Client: An arginine on an exposed strand of my target, the PLD phosphodiesterase domain-containing protein from Trueperella pecoris, meets a strand, a helix and the tail of my 63-residue minibinder.

The target sequence is: MALIKNPVGAAAKAPESLHDISALMRNAKANVRVHTPYLIADQRMYDVLAGAAAQVPTTIFTNSPFNNANVIGAGAFIIQKNKIKKLSADVLLSSKARSYHGKVFTIDDKLIGVGSFNWDMRSAYINSEVMLVERGREFFAANVGKLDFYEADAYQLQRQPDAGTVLSAVKDAGAAVKGAGAQAANRINHAIYSKTALLTLIVTTLYPFRFLF

The starting binder is: DDSIVVVLFPDGTILAFRVKNGKLRPLVSDDLRRPYRSDSPFTGLTKEERERLLVEVLFDDDV

Predicted structure:
């Protein structure tokens, strides 16, 4: 497979990778899974993920602020936490000690996309990215185990509750039974909120420049 | 094994292949009729044409 690519100039590019991924996700019929090391997004990128989550069960797996190799990524997560919690998607945070660096999405347990695209503004608007998308039972089966490995012990970020207090209570009880992830996710939320003013100051100062990361 | 592989390049080029019995066969889009230029690469597509191509080759079982 030939992956040779001509580098282009430094000017911001049209977000063709984001458009192509959005088109694939709009056509999902069963589910979408996204694995990304960083979630450093603008509203357009969040709208793509929200659109998928509105259509089908959608899971987003990423690093927690504590194992993120990119301090700007950790800070962007803290600043955007409320937007992330409003997604209808299940947001899973890595429990592994090492930072996750995979760049994978799956659609309908049939398509798998791998490449260089992170869910960050640099990948969407600045970098030249290459994506490989494959539809094939054997290829999917060979790769899905890696995704399941990371998700199996991930912490689930608490979503913003739907209307209807009784229904919300049933959902919370179900999440608690589903695993230790609920307890760990609460501790991660507290750690995010209790981060020192220094981290908040650093990230707030650099946040307008998050497209560089 | 029988799979479809699509490569999305940063310059907007799309390559699409069917992989069957270890052999690659370039795909041609029925919706995006292209003169003789190439069986493999799709270049110069509008956003709408890109979506139609991707849906045809990745979601349609009849490719």
């Amino acid at each position: 497979m030939a992956l040779i690519k001509n580098p282009v100039g430094a000017a911001a590019k049209a977000p063709e990778s984001l458009h192509d991924i959005s088109a694939l996700m709009r056509n999902a019929k069963a589910n979408v899974r996204v694995h990304t090391p960083y979630l450093i997004a603008d509203q357009r990128m969040y709208d793509v993920l929200a659109g998928a989550a509105a259509q089908v069960p959608t899971t987003i797996f990423t690093n927690s602020p504590f194992n993120n190799a990119n301090v700007i990524g950790a800070g962007a997560f803290i600043i955007q936490k409320n937007k992330i919690k409003k997604l209808s998607a299940d947001v899973l945070l890595s429990s592994k000690a090492r930072s996750y660096h995979g760049k994978v999405f799956t659609i309908d347990d049939k398509l798998i996309g791998v490449g260089s695209f992170n869910w960050d503004m640099r990948s969407a608007y600045i970098n030249s990215e290459v994506m490989l998308v494959e539809r094939g039972r054997e290829f999917f089966a060979a790769n899905v185990g890696k995704l399941d490995f990371y998700e199996a012990d991930a912490y689930q970020l608490q979503r913003q509750p739907d209307a209807g207090t009784v229904l919300s209570a049933v959902k919370d009880a179900g999440a608690a039974v589903k695993g230790a992830g609920a307890q760990a996710a609460n501790r991660i939320n507290h750690a995010i909120y209790s981060k020192t003013a220094l981290l908040t100051l650093i990230v707030t100062t650099l946040y307008p420049f998050r497209f560089l990361f | 094994d029988d799979s479809i592989v699509v490569v999305l390049f940063p310059d907007g080029t799309i390559l699409a292949f069917r992989v069957k019995n270890g052999k690659l066969r370039p795909l041609v889009s029925d919706d995006l009729r292209r003169p003789y230029r190439s069986d493999s690469p799709f270049t110069g597509l509008t956003k709408e044409e890109r979506e139609r191509l991707l849906v045809e080759v990745l979601f349609d079982d009849d490719v």

How do they fit together?

Consultant: That residue is the target's Arg135. Every structure and every effect on binding here is computed, not measured. The binder's first strand pairs, backbone to backbone, with target Met131, Val133 and Arg135. The binder's helix lays Leu54, Leu58 and Phe59 over a hydrophobic patch formed by target Leu24, Ile107, Leu111 and Val133. Nearby, binder Arg50 and Glu51 form salt bridges with target Asp20 and Arg26, respectively.

Client: What does L58E+F59Y do to the binder?

Consultant: It is predicted to bind far more weakly, so the start remains the incumbent, our running best. Binder Leu58 normally covers target Leu111 and Val133, while Phe59 lies against target Leu24, Asn27, Ile107 and Leu111. The variant cannot be placed reliably. Burying a charge and a hydroxyl there is probably costly, though their effects cannot be separated.

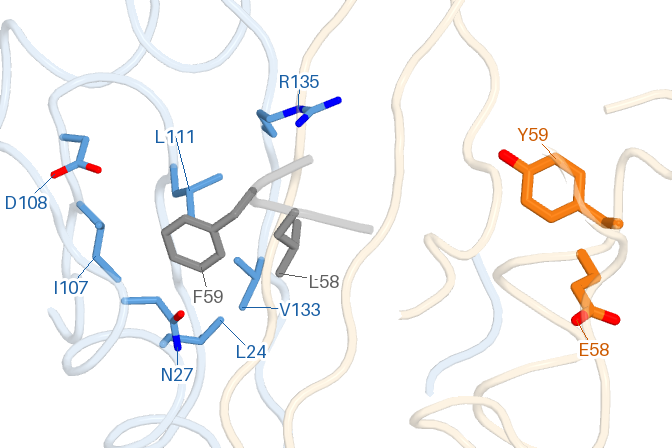
L58E+F59Y is overlaid on the earlier pose near target Leu24, Leu111 and Val133, with old side chains gray, new ones orange and target residues blue. The close-ups each come from a single predicted structure, whose polar contacts are dashed; some don't hold up in repeat predictions, and the text doesn't count them.

Client: What about V7T+K47E?

Consultant: The ranking is essentially unchanged, and the incumbent stays. Binder strand position 7 only grazes the target as either valine or threonine. On the helix, Glu47 keeps the lysine's contact with target His19 but brings a like charge near target Glu16, at no evident net cost.

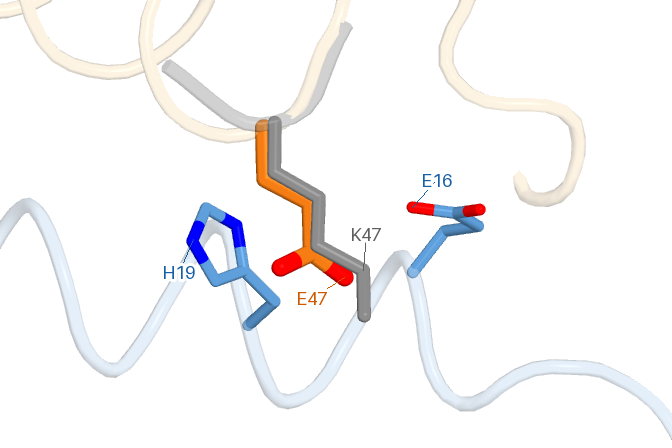
K47E is shown beside target Glu16 and His19.

Client: And F59K alone?

Consultant: That is computed to be strongly unfavorable and is dropped. The ring that covered target Leu24, Ile107 and Leu111 is gone, and no dependable binding arrangement emerges. This single mutation suggests that the patch accommodates a charged side chain poorly.

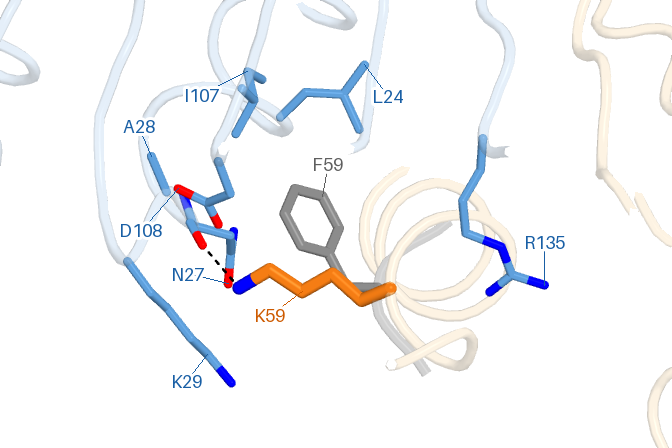
F59K is shown near target Leu24, Asn27, Ile107 and Asp108.

Client: How does E51H+F59W fare?

Consultant: It ranks lower than the incumbent. Binder Trp59 keeps the phenylalanine's neighbors and adds a hydrogen bond to target Asp108. Binder His51 gives up the salt bridge to target Arg26, instead touching His19 and hydrogen bonding to Asp20. The lost charge pair or the bulkier ring may outweigh these gains.

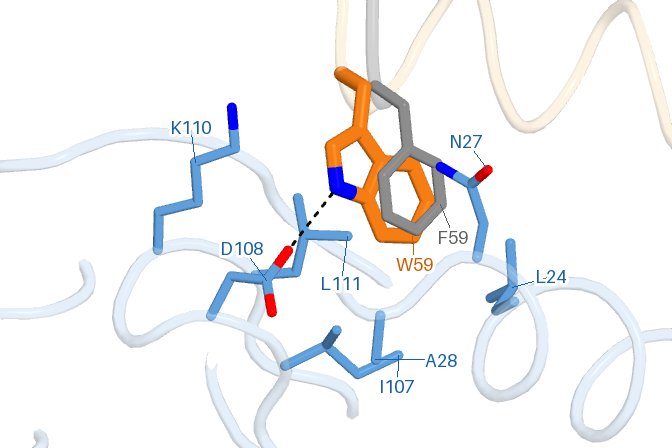
F59W is shown among target Leu24, Ile107, Asp108 and Leu111.

Client: What happens with P10S+K47Y?

Consultant: The modelled interaction gets stronger, and this becomes the incumbent. Binder Pro10, in the loop after the first strand, rested against target Ser128, Glu129 and Val130. Serine has the backbone NH that proline lacks, and it hydrogen bonds to the Glu129 backbone through both its own backbone and its side chain. Binder Tyr47 reaches target Glu16 as well as His19, and binder Leu8 and Phe9 gain contact with target Val133 and Val130, respectively. Longer strand pairing is a plausible cause, but either mutation could contribute.

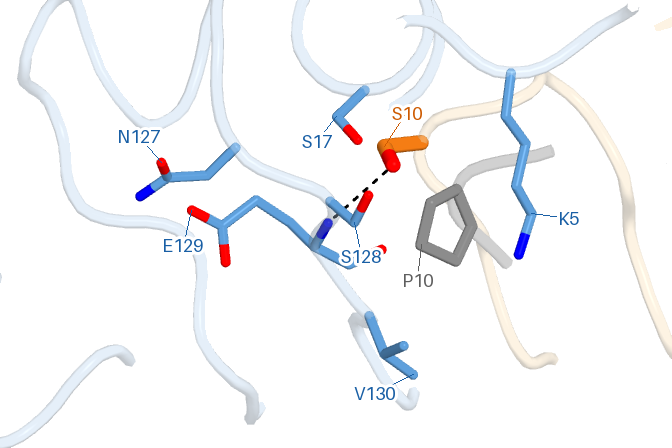
P10S is shown beside target Ser128, Glu129 and Val130.

Client: On that background, what about L58D+F59Y?

Consultant: It ranks far lower, without a trustworthy pose, and is discarded. Aspartate puts a short, charged side chain where leucine covered target Leu111 and Val133, which likely means shedding water for little return. Binder Tyr59 again accompanies an acid, so its own effect remains unknown.

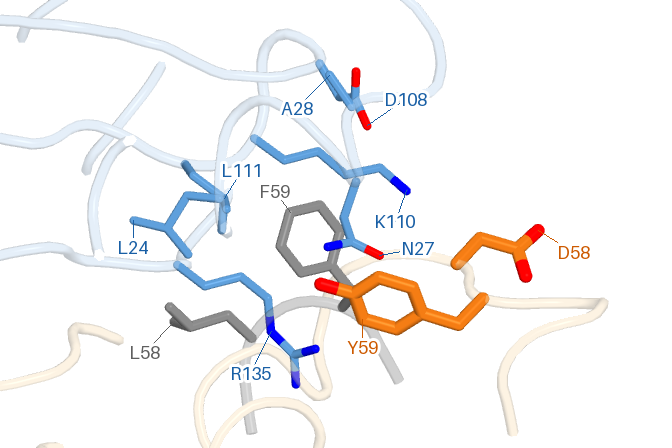
L58D+F59Y is overlaid on the earlier pose near target Leu24, Leu111 and Arg135.

Client: And V57I+L58H?

Consultant: This pair is predicted to bind more weakly and is not kept. Binder position 57 only brushes target Arg135 either way. His58 still meets target Leu111 and Val133 and adds Leu24, but loses the backbone hydrogen bond to Arg135, while binder Leu54 loses touch with Leu24. A polar ring may suit this patch less well than leucine.

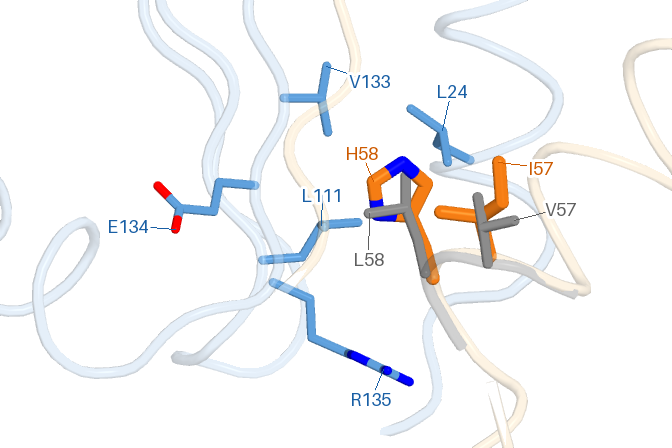
V57I+L58H is shown with target Leu24, Leu111, Val133 and Arg135.

Client: What comes of E51P+L58Q?

Consultant: The modelled interaction gets much weaker, and the incumbent holds. No convincing complex remains to inspect. Proline removes the glutamate that bonded to target Arg26 and Asn27 and may distort the binder's helix, while glutamine brings a polar amide to target Leu111 and Val133. Either could be responsible.

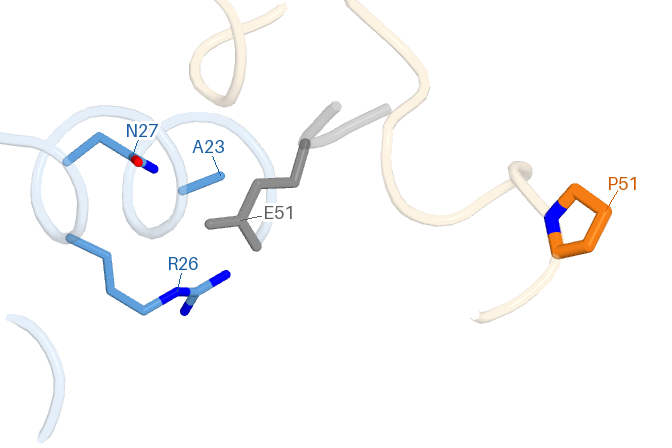
E51P is overlaid on the earlier pose beside target Ala23, Arg26 and Asn27.

Client: How about S3I+L54T?

Consultant: It is computed to be highly unfavorable, leaving the binder's placement uncertain. On the strand, isoleucine cannot reproduce the hydrogen bond from binder Ser3 to target Glu134. On the helix, threonine is shorter and more polar than Leu54, which lay against target Asp20 and Leu24. Both elements may lose their grip.

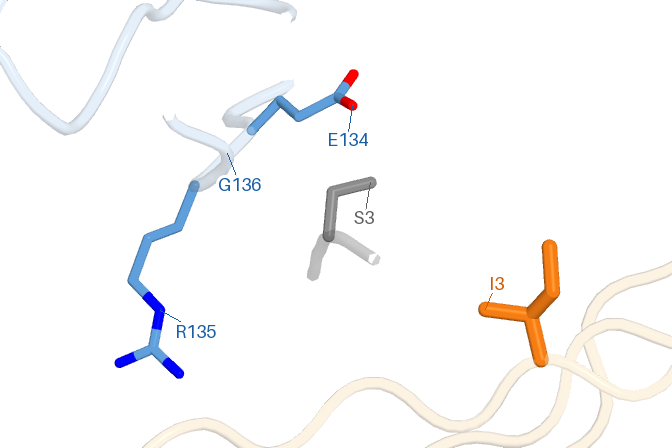
S3I is overlaid on the earlier pose near target Glu134, Arg135 and Gly136.

Client: And S3Y+L8N?

Consultant: That variant ranks far below the incumbent, with no reliable docking. Binder Leu8 paired with the backbone of target Met131 and nestled among Asp20, Met131 and Val133. Asparagine could keep the backbone bond in principle, but offers little hydrophobic surface. Tyrosine may also be too large to replace binder Ser3 beside target Glu134.

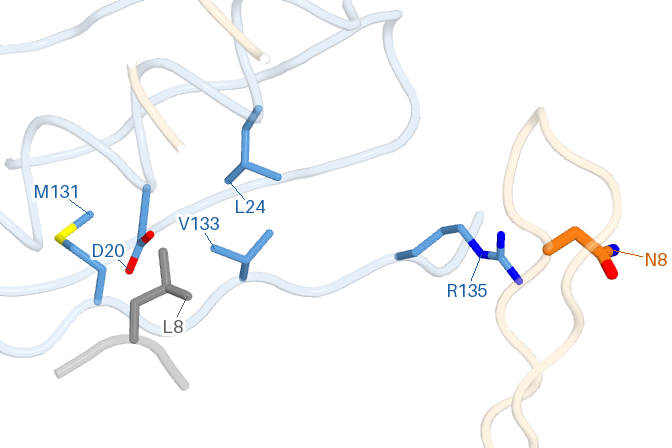
L8N is overlaid on the earlier pose near target Asp20, Met131 and Val133.

Client: What does V19R do?

Consultant: It is predicted to bind more tightly and is carried forward. Valine, on the binder's second strand, had no lasting contact with the target, whereas the long arginine reaches target Glu134 and forms a salt bridge. The gain belongs to this mutation alone, most likely through that charge pair.

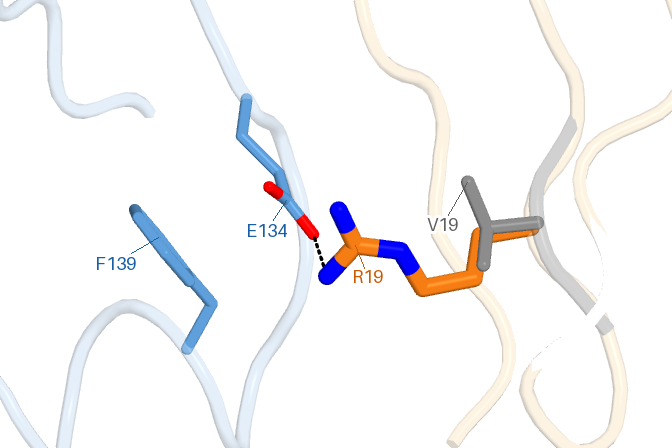
V19R is shown with target Glu134 and Phe139.

Client: What about R50H+E51K+L54G?

Consultant: The modelled interaction becomes far weaker, and the trio is rejected. Lacking a credible pose, we can only reason from the old contacts. Binder Arg50 bridged to target Glu16 and Asp20, which a mostly neutral histidine would do poorly. Lys51 would face the like charge of target Arg26. Gly54 removes the side chain covering target Leu24 and may loosen the helix.

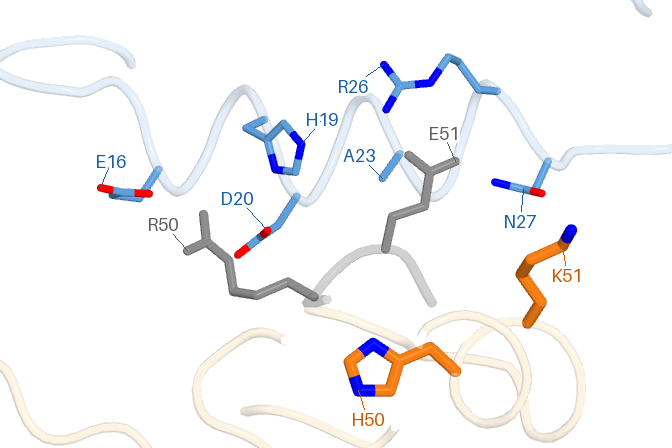
R50H+E51K is overlaid on the earlier pose near target Glu16, Asp20 and Arg26.

Client: And Y47R?

Consultant: It ranks about level, so tyrosine stays. Where the ring leaned on target Glu16 and His19, arginine makes a salt bridge to the first and a hydrogen bond to the second. Binder Glu51 meanwhile loses its hydrogen bond to target Asn27. An added salt bridge need not bring a net gain.

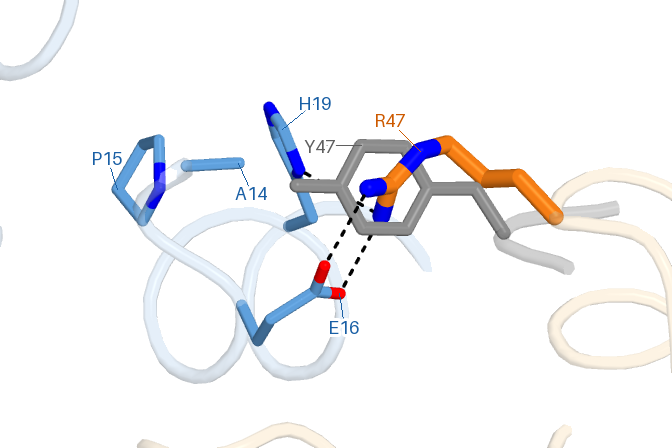
Y47R is shown beside target Glu16 and His19.

Client: How does I4S+D11N+I14M compare?

Consultant: It is computed to be unfavorable and is set aside. Binder Ser4 retains the backbone pairing with target Arg135, loop position 11 still skims target Glu16, and second-strand position 14 loses a marginal contact with target Asp20. Binder Leu8 also parts from target Val133. These small shifts explain little, although serine's lower preference for strands may matter.

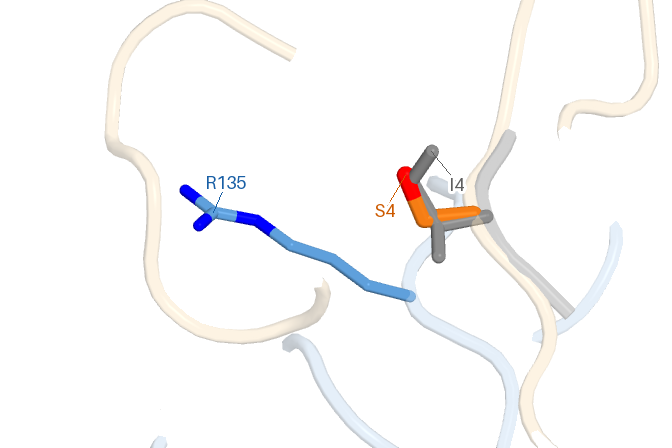
I4S is shown next to target Arg135.

Client: What happens with L58F?

Consultant: Predicted binding is about the same, and leucine is retained. Phenylalanine keeps the contacts with target Leu111 and Val133 and the backbone bond to Arg135, while spreading onto Leu24, Glu134 and Arg135. There seems to be room for a larger hydrophobic group, but no clear reward.

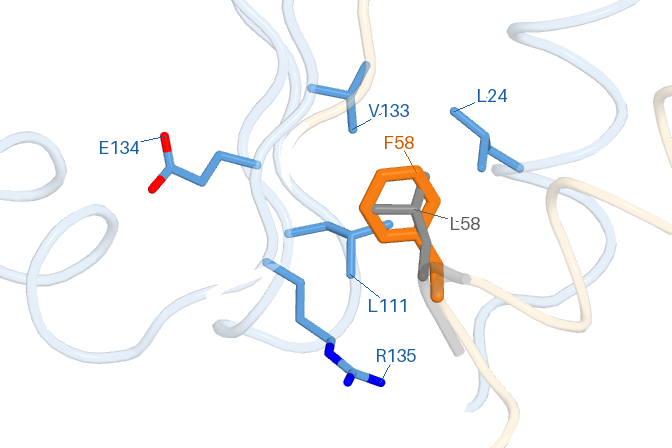
L58F is shown among target Leu24, Leu111, Val133 and Arg135.

Client: And K20R+S29N+V63I?

Consultant: This variant ranks higher and becomes the incumbent. At the binder's tail, Val63 hardly reached target Arg135, whereas Ile63 hydrogen bonds to it through the backbone. Binder Asp1 also settles against target Glu138. Binder positions 20, on the second strand, and 29, in a loop, make no persistent target contact before or after. The tail may sit better, but no mutation can be singled out.

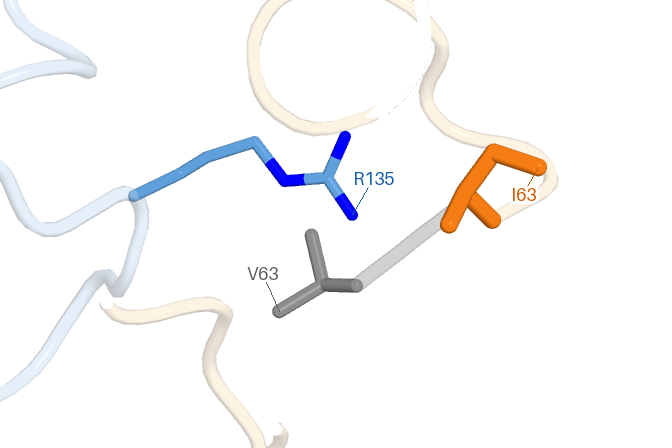
V63I is shown beside target Arg135, with the old binder overlaid on the new pose.

Client: What about S3A+E51V+F59L?

Consultant: The modelled interaction gets weaker, so the incumbent stands. Binder Ala3 loses the hydrogen bond to target Glu134, and Val51 keeps target Ala23 but loses the bonds to Arg26 and Asn27. Binder Leu59 retains the phenylalanine's neighbors and adds a backbone bond to target Lys110. The missing polar bonds or the smaller side chain at 59 could explain the drop.

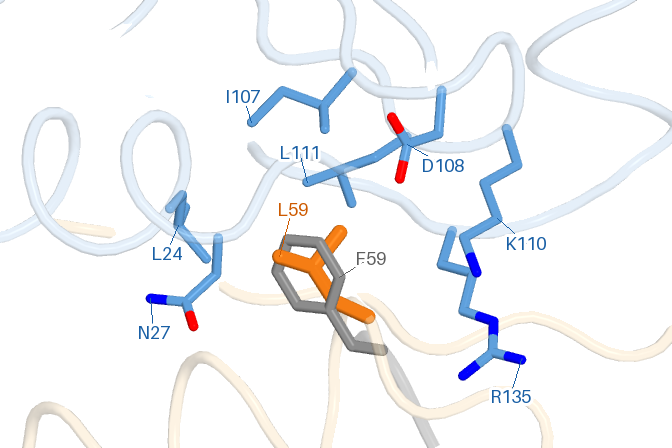
F59L is shown among target Leu24, Ile107, Lys110 and Leu111.

Client: Which design comes out best overall?

Consultant: The one carrying P10S+V19R+K20R+S29N+K47Y+V63I, which ranks far higher than the start and has a confidently predicted interface.

Its sequence is: DDSIVVVLFSDGTILAFRRRNGKLRPLVNDDLRRPYRSDSPFTGLTYEERERLLVEVLFDDDI

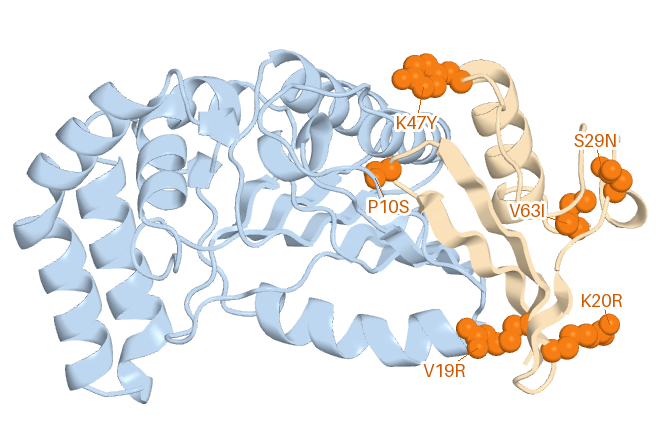
The final complex shows the target in pale blue and the binder in pale orange, with side chains that differ from the start as orange spheres.

Client: So what does this target want from a binder?

Consultant: The predictions favor a strand that pairs with the target from Glu129 to Arg135, through binder Ile4, Val6, Leu8 and Ser10. Beside it they favor hydrophobic helix residues over target Leu24, Ile107, Leu111 and Val133: leucine at 54, leucine or phenylalanine at 58, and phenylalanine at 59.

Around that core, they favor complementary polar groups: binder Arg19 and Ser3 for target Glu134, Arg50 for target Glu16 and Asp20, Glu51 for target Arg26, and a tail backbone within reach of target Arg135. Only Arg19 has a benefit isolated by a single mutation, and binder position 47 tolerates varied side chains.

The predictions argue against lysine at 59 and, from combined mutations, against polar or charged residues at 8 and 58, small residues at 54, proline within the helix, and giving up the salt bridges at 50 and 51.